# Editing a nanobody against a Streptomyces DUF2442 protein

The target was a DUF2442 domain-containing protein from Streptomyces.

Target sequence: MEHAPILVQRISPAGGRRVVIRIRGVDTVLGVAFSDADLIEFLRRIEIPDPDELVLGDSEVIAWQGGRPHQYE

Starting nanobody, numbered sequentially along its chain: EVQVVESGGGLVQPGGSLRLSCAASGFSFTSGAFIIGWYRQAPGNQHERVAIIFGSGSTDYPDSVKGRFTISRDNAKNTGYLQMNSLKSEDTAVYYCATLQIDRSYKAATYWGQGTQVTVSS

This is the structural model for those sequences.
């Protein structure tokens, strides 16, 4: 059970990155983030503890799939 | 050790109802973020999510079950529930409860059980 459950998908052609929660290989979309603030808000809504520290501290529970972390375009 | 056990499956006629339970042990729903999902798999198909409930209480359902299935949780009992109403033959599948916990150390763990069979037939 060592895979990151929060996935920030590749930067879309229109900009932004889809954010999903993966459970049993099945994704549930939390939203499309255009900034760290958006990503933090999505995680706050589902009550992830201290989501700003999680996102800005480069926690391993977030996998950035494509592009660089914290890049949205 | 951490365990997740589904129960409540069975044989039911179309239009009937079942309530599935997801009992968790070896951890507490009150520690950190805790997400419960119900998934199903019929022979020859991929796993399909049928419900998810987040720690906030917010929920999401696919269109195929929206309005018919309701997920809920009782954190004091470490138990999740899936109320299934207006069952159809296409709901026949093995139903799995899966949990995701992210603790305050930002370690993630996913657990799921062996499944419970739901059969909807005339």
């Amino acid at each position: 059970m060592e895979h990151a459950p929060i996935l920030v998908q590749r930067i879309s052609p229109a900009g932004g990155r889809r954010v999903v929660i993966r459970i049993r290989g099945v994704d549930t979309v939390l939203g499309v983030a255009f900034s760290d603030a958006d990503l933090i808000e999505f995680l706050r809504r589902i009550e992830i503890p201290d989501p700003d520290e999680l996102v800005l501290g480069d926690s391993e529970v977030i996998a950035w799939q494509g592009g660089r972390p914290h890049q949205y375009e | 050790e951490v365990q997740v056990v589904e129960s409540g499956g069975g044989l039911v006629q179309p239009g009937g109802s079942l309530r599935l339970s997801c009992a968790a042990s070896g951890f507490s729903f009150t520690s950190g973020a805790f997400i419960i999902g119900w998934y199903r798999q019929a022979p020859g198909n991929q796993h399909e999510r049928v419900a998810i409930i987040f720690g906030s209480g917010s929920t999401d359902y696919p269109d195929s079950v929206k309005g018919r299935f309701t997920i809920s949780r009782d954190n004091a009992k470490n138990t999740g529930y899936l109320q299934m109403n207006s069952l159809k033959s296409e709901d026949t599948a093995v139903y799995y409860c899966a949990t995701l916990q992210i603790d305050r150390s930002y370690k993630a763990a996913t657990y799921w059980g062996q499944g419970t069979q739901v059969t909807v037939s005339s």

All structures and outcomes here were computed rather than measured, and real binding may differ.

## Round 1: Y106H

The binder's Y106, in CDR3, hydrogen-bonded to the backbone of target P49 and D50 and rested against L54. Y106H was expected to strengthen the complex, and it replaced the starting design as the reference for further edits.

Histidine kept the bond to P49 and lay against D50, E53 and L54. Its smaller, polar ring may have fitted this acidic patch better.

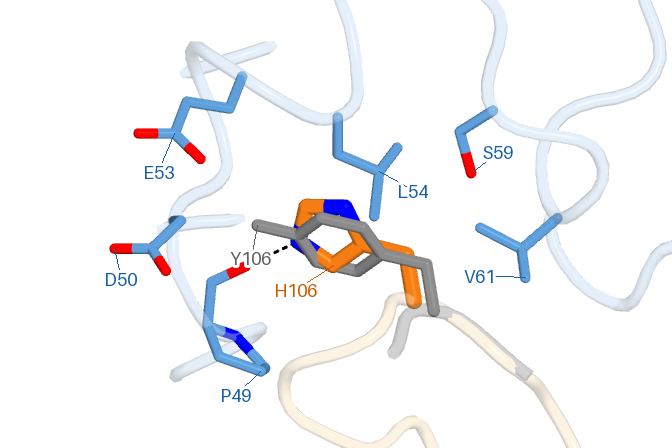
Y106H, with the old side chain in gray, the new one in orange and target P49, D50, E53 and L54 in blue. Throughout, dashed lines are the polar contacts of just the one model drawn; only those that persist from model to model count as bonds in the text.

## Round 2: R104L

R104, also in CDR3, leaned on target P49. R104L made predicted binding no different, so the reference stayed.

Leucine touched the same proline, suggesting that a hydrocarbon surface was enough and the positive charge was dispensable.

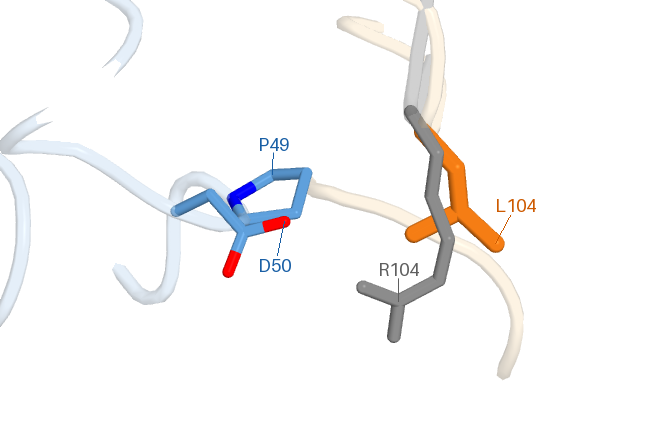
R104L beside target P49 and D50.

## Round 3: I35A

I35 in CDR1 sat against target I23. The I35A edit was neutral with respect to predicted affinity and was not kept.

Alanine only grazed I23, while binder R49 gained packing against target T28. Either the I35 contact mattered little or the gain elsewhere offset its loss.

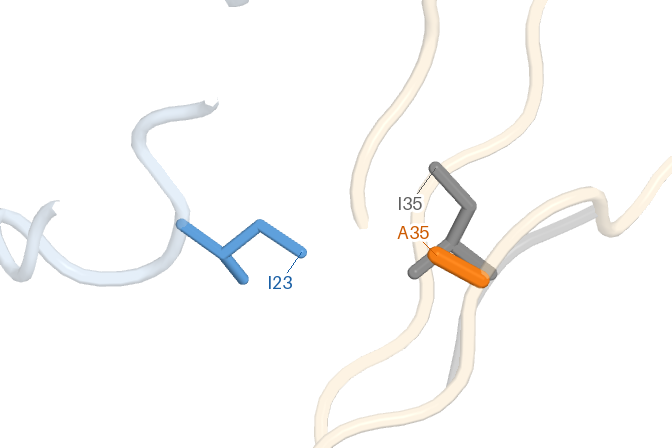
I35A next to target I23.

## Round 4: A33P

A33 in CDR1 touched target I48. Computed against the reference, A33P came out flat for binding, and alanine stayed.

Proline met target E47 and P49 instead, apparently an even trade along the same loop.

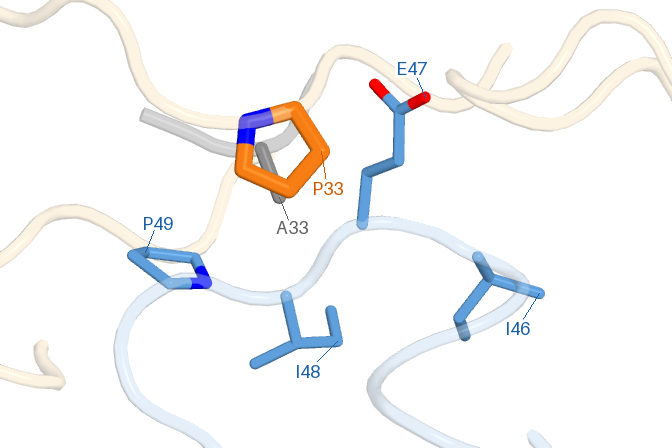
A33P with target I46, E47, I48 and P49.

## Round 5: K107R

K107 in CDR3 made only glancing contact with target V61. With K107R, the binder's engagement was predicted to be preserved, and the reference did not change.

Arginine was just as peripheral. Exchanging one long, positive side chain for another at the rim probably altered little.

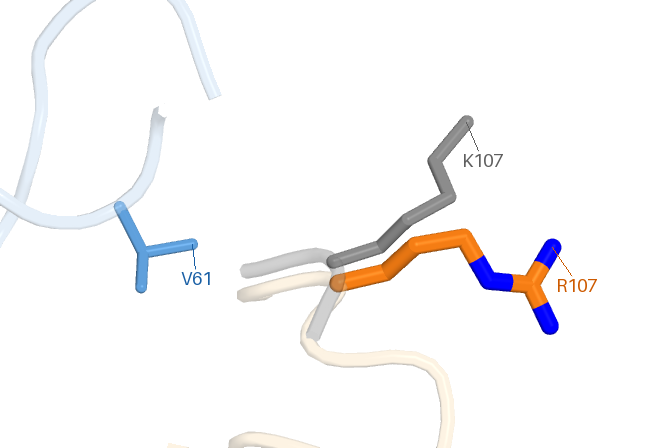
K107R near target V61.

## Round 6: I102W

In the reference, I102 of CDR3 nestled against target I6 and I48. I102W was expected to weaken the complex and was set aside.

Tryptophan kept those partners and added P49, L54 and V61, but its neighbors were affected. Binder L100 lost contact with target I23, binder R104 lost target P49, and binder H106 traded its hydrogen bond to the P49 backbone for one to D50. The bulky ring probably disturbed the surrounding fit by more than its own contacts repaid.

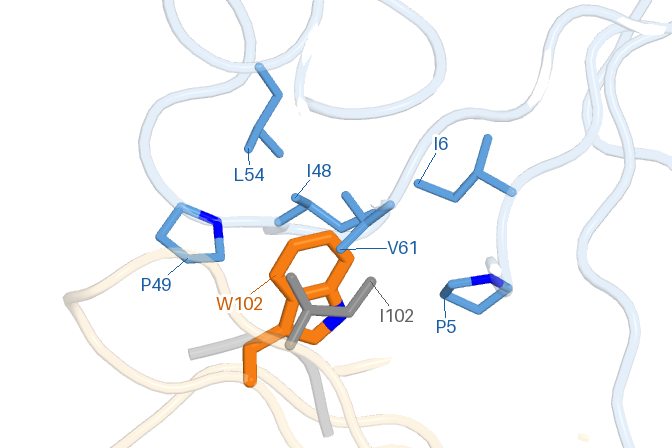
I102W among target I6, I48, P49, L54 and V61.

## Round 7: A33E

The methyl group of A33 in CDR1 lay against target I48. A33E made modelled binding neither stronger nor weaker and was not carried forward.

Glutamate gave up I48 and only brushed target E47. It may have kept its charge in solvent, limiting repulsion from that acidic neighbor.

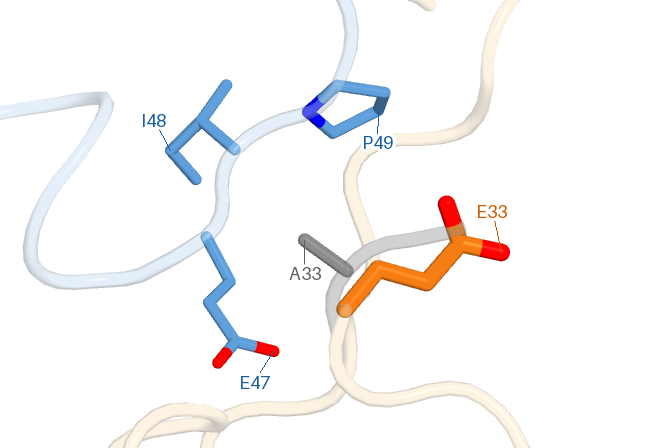
A33E alongside target E47, I48 and P49.

## Round 8: T110E

T110 in CDR3 scarcely reached target I23. The T110E edit enhanced predicted affinity, making Y106H+T110E the reference.

Glutamate settled against I23 and hydrogen-bonded to the backbone of target R24, while binder L100 gained contact with target I21. The longer side chain probably spanned a gap that threonine could not, although this round alone did not separate packing from hydrogen bonding.

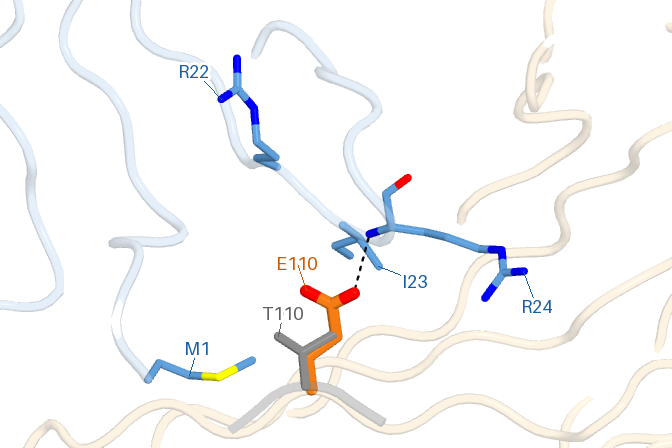
T110E with target M1, R22, I23 and R24.

## Round 9: D103T

D103 in CDR3 had only marginal contact with target P49. Compared with the reference, D103T gave a flat computed outcome for binding and was not adopted.

Threonine made no closer approach, so the negative charge here seemed to matter little to the target.

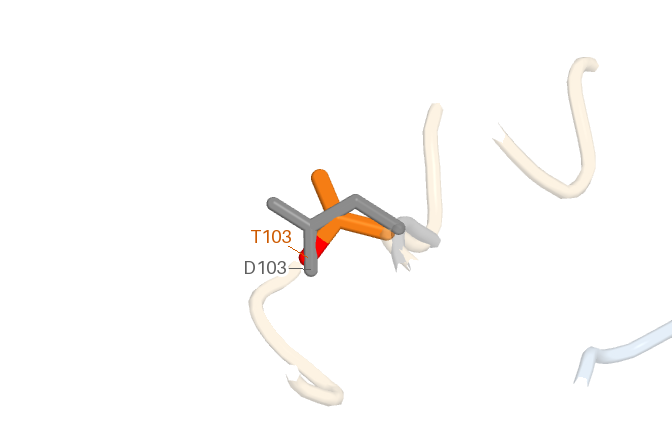
D103T, with no target residue close enough to be drawn.

## Round 10: L100Y

L100 in CDR3 fitted against target P5, I21 and I23. If the binder took on L100Y, its engagement was predicted to be severely impaired, so leucine stayed.

Tyrosine touched the same residues, so the contacts alone did not explain the drop. Plausibly its ring crowded this hydrophobic site, and its hydroxyl lost access to water without finding a partner.

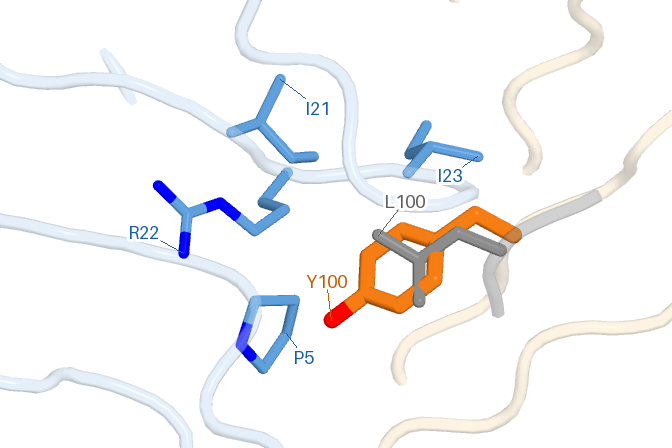
L100Y facing target P5, I21, R22 and I23.

## Round 11: L100F

This edit put phenylalanine where L100 met target P5, I21 and I23. L100F was expected to weaken the complex and was not kept.

The ring retained those partners, but binder A98 lost contact with target R24. The penalty was smaller than with tyrosine, suggesting that an aromatic ring fitted poorly and a hydroxyl added a further cost.

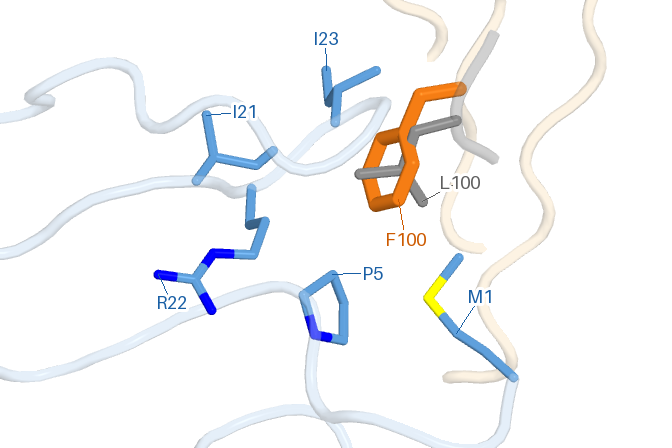
L100F with target M1, P5, I21, R22 and I23.

## Round 12: F34V

F34 in CDR1 had no consistent contact with the target. F34V made predicted binding stronger, and the reference became F34V+Y106H+T110E.

Valine had no lasting contact either, leaving the gain unexplained by the interface. A smaller, beta-branched residue might have helped CDR1 settle into a suitable shape.

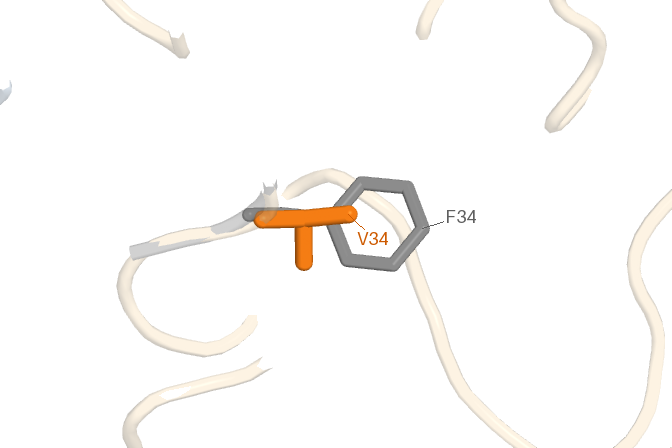
F34V, with no target residue near enough to be shown.

## Round 13: L100F with V34 in place

In the new reference, binder L100 still touched target P5, I21 and I23. The L100F edit reduced predicted affinity here too, and leucine was retained.

Phenylalanine kept the same partners, this time with no loss elsewhere. That pointed to the ring's own fit, more than the earlier loss at binder A98, as the likely problem.

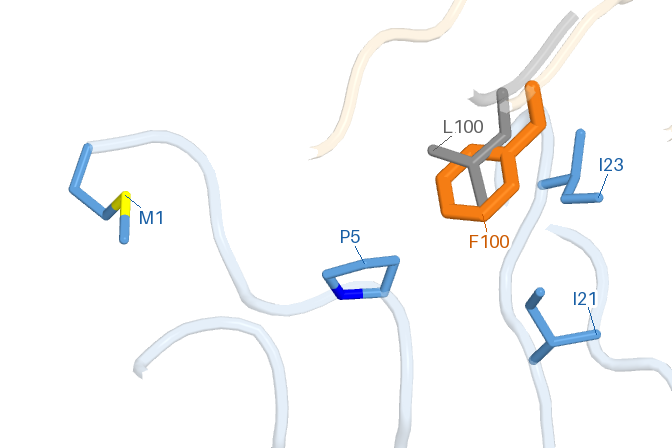
L100F beside target M1, P5, I21 and I23.

## Round 14: F54R

F54 in CDR2 lay across target L30 and I46. Computed against the reference, F54R was negative for binding and was dropped.

Arginine held I46 but lost L30. Binder S56 exchanged its hydrogen bond to the target R45 backbone for a backbone bond to E47, binder I35 gained target I46, and binder I102 lost target I6. A flexible, charged chain probably covered this nonpolar patch less well than the ring had.

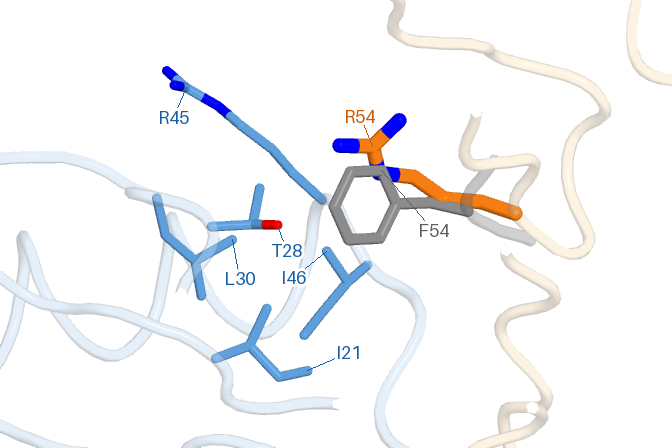
F54R among target I21, T28, L30, R45 and I46.

## Round 15: I35V

I35 in CDR1 rested on target I23. If the binder took on I35V, its engagement was expected to be preserved, and the reference stood.

Valine still reached I23. Together with the alanine result, this suggested that the position tolerated smaller nonpolar side chains.

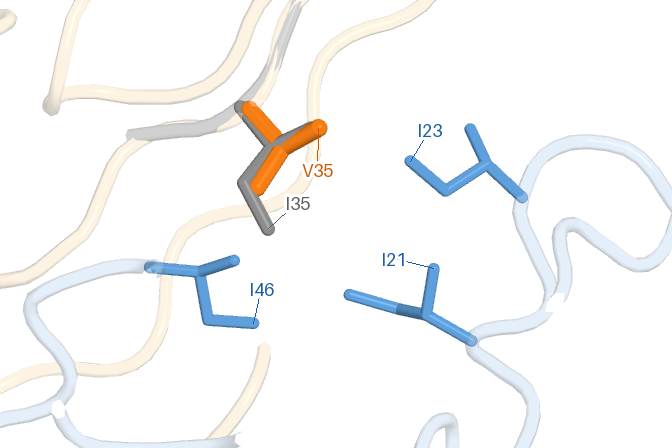
I35V near target I21, I23 and I46.

## Round 16: E110M

E110 in CDR3 touched target I23 and hydrogen-bonded to the R24 backbone. E110M was expected to leave the complex about as strong as before, so glutamate remained.

Methionine kept the I23 contact without the hydrogen bond. The advantage over threonine therefore probably came from reach and packing, though methionine's greater hydrophobicity could have made up for the missing bond.

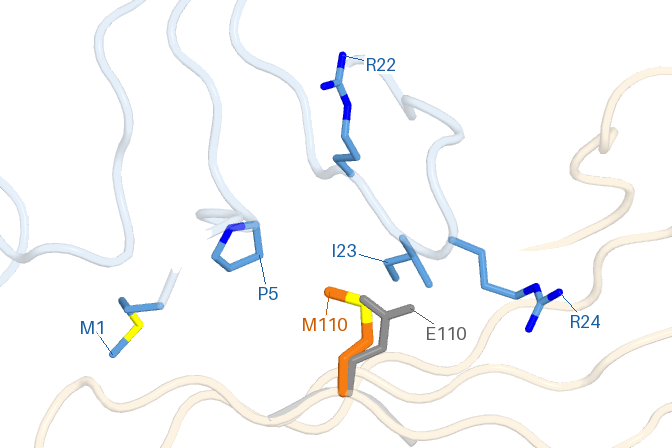
E110M with target M1, P5, R22, I23 and R24.

## Round 17: G55K

G55 in CDR2 only skimmed target I46 and E47. G55K made no real difference to computed binding and was not kept.

Lysine lay against E47, but binder S56 lost its hydrogen bond to the backbone of target R45. The gain and the loss may have cancelled.

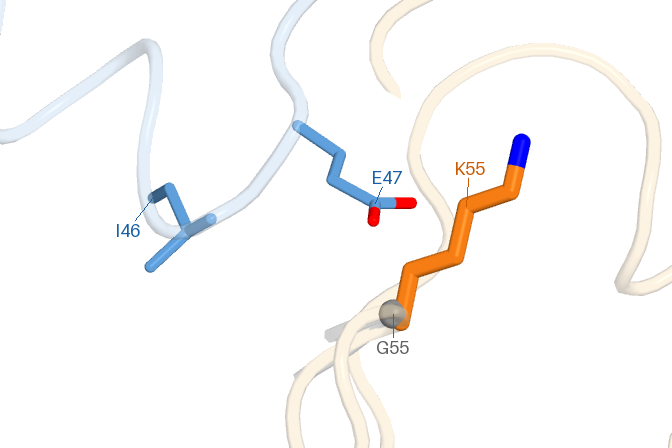
G55K next to target I46 and E47.

## The final design: F34V+Y106H+T110E

The best design carried F34V+Y106H+T110E. It was predicted to bind far better than the start, and its interface was modelled with confidence.

Final sequence: EVQVVESGGGLVQPGGSLRLSCAASGFSFTSGAVIIGWYRQAPGNQHERVAIIFGSGSTDYPDSVKGRFTISRDNAKNTGYLQMNSLKSEDTAVYYCATLQIDRSHKAAEYWGQGTQVTVSS

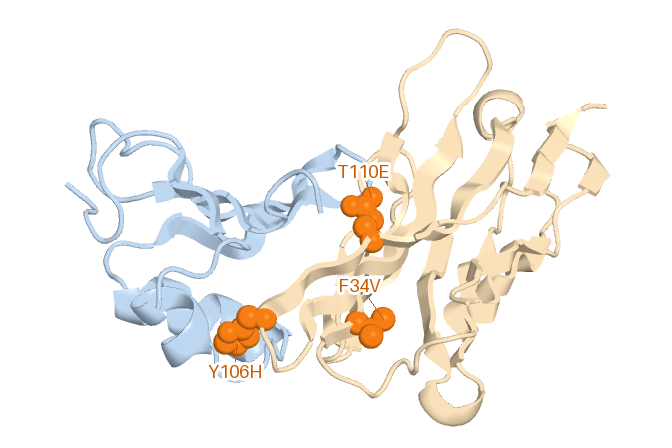
The final complex, with the target in pale blue, the binder in pale orange and the side chains of F34V+Y106H+T110E as orange spheres.

## What the predictions favored

The predictions favored nonpolar side chains sized to the target's hydrophobic patches: binder L100 against P5, I21 and I23, binder I102 against I6 and I48, and binder F54 against L30 and I46.

They also preferred histidine to tyrosine at binder position 106, beside target D50 and E53. Binder position 110 did best with a side chain long enough to lie against target I23, either glutamate or methionine. At binder position 34, valine outperformed phenylalanine without lasting target contact.

The framework supplied much of the remaining interface. Binder Y39, H47, Y96 and W112, together with A98 of CDR3, surrounded target R24, while binder R49 and I52 met target T28. These positions were never edited, so their importance was inferred from the structure alone.

Binder positions 33, 35, 55, 103, 104 and 107 tolerated the edits tried but gained nothing from them. The changes to avoid, according to the predictions, were tryptophan at 102, arginine at 54 and an aromatic ring at 100, above all tyrosine.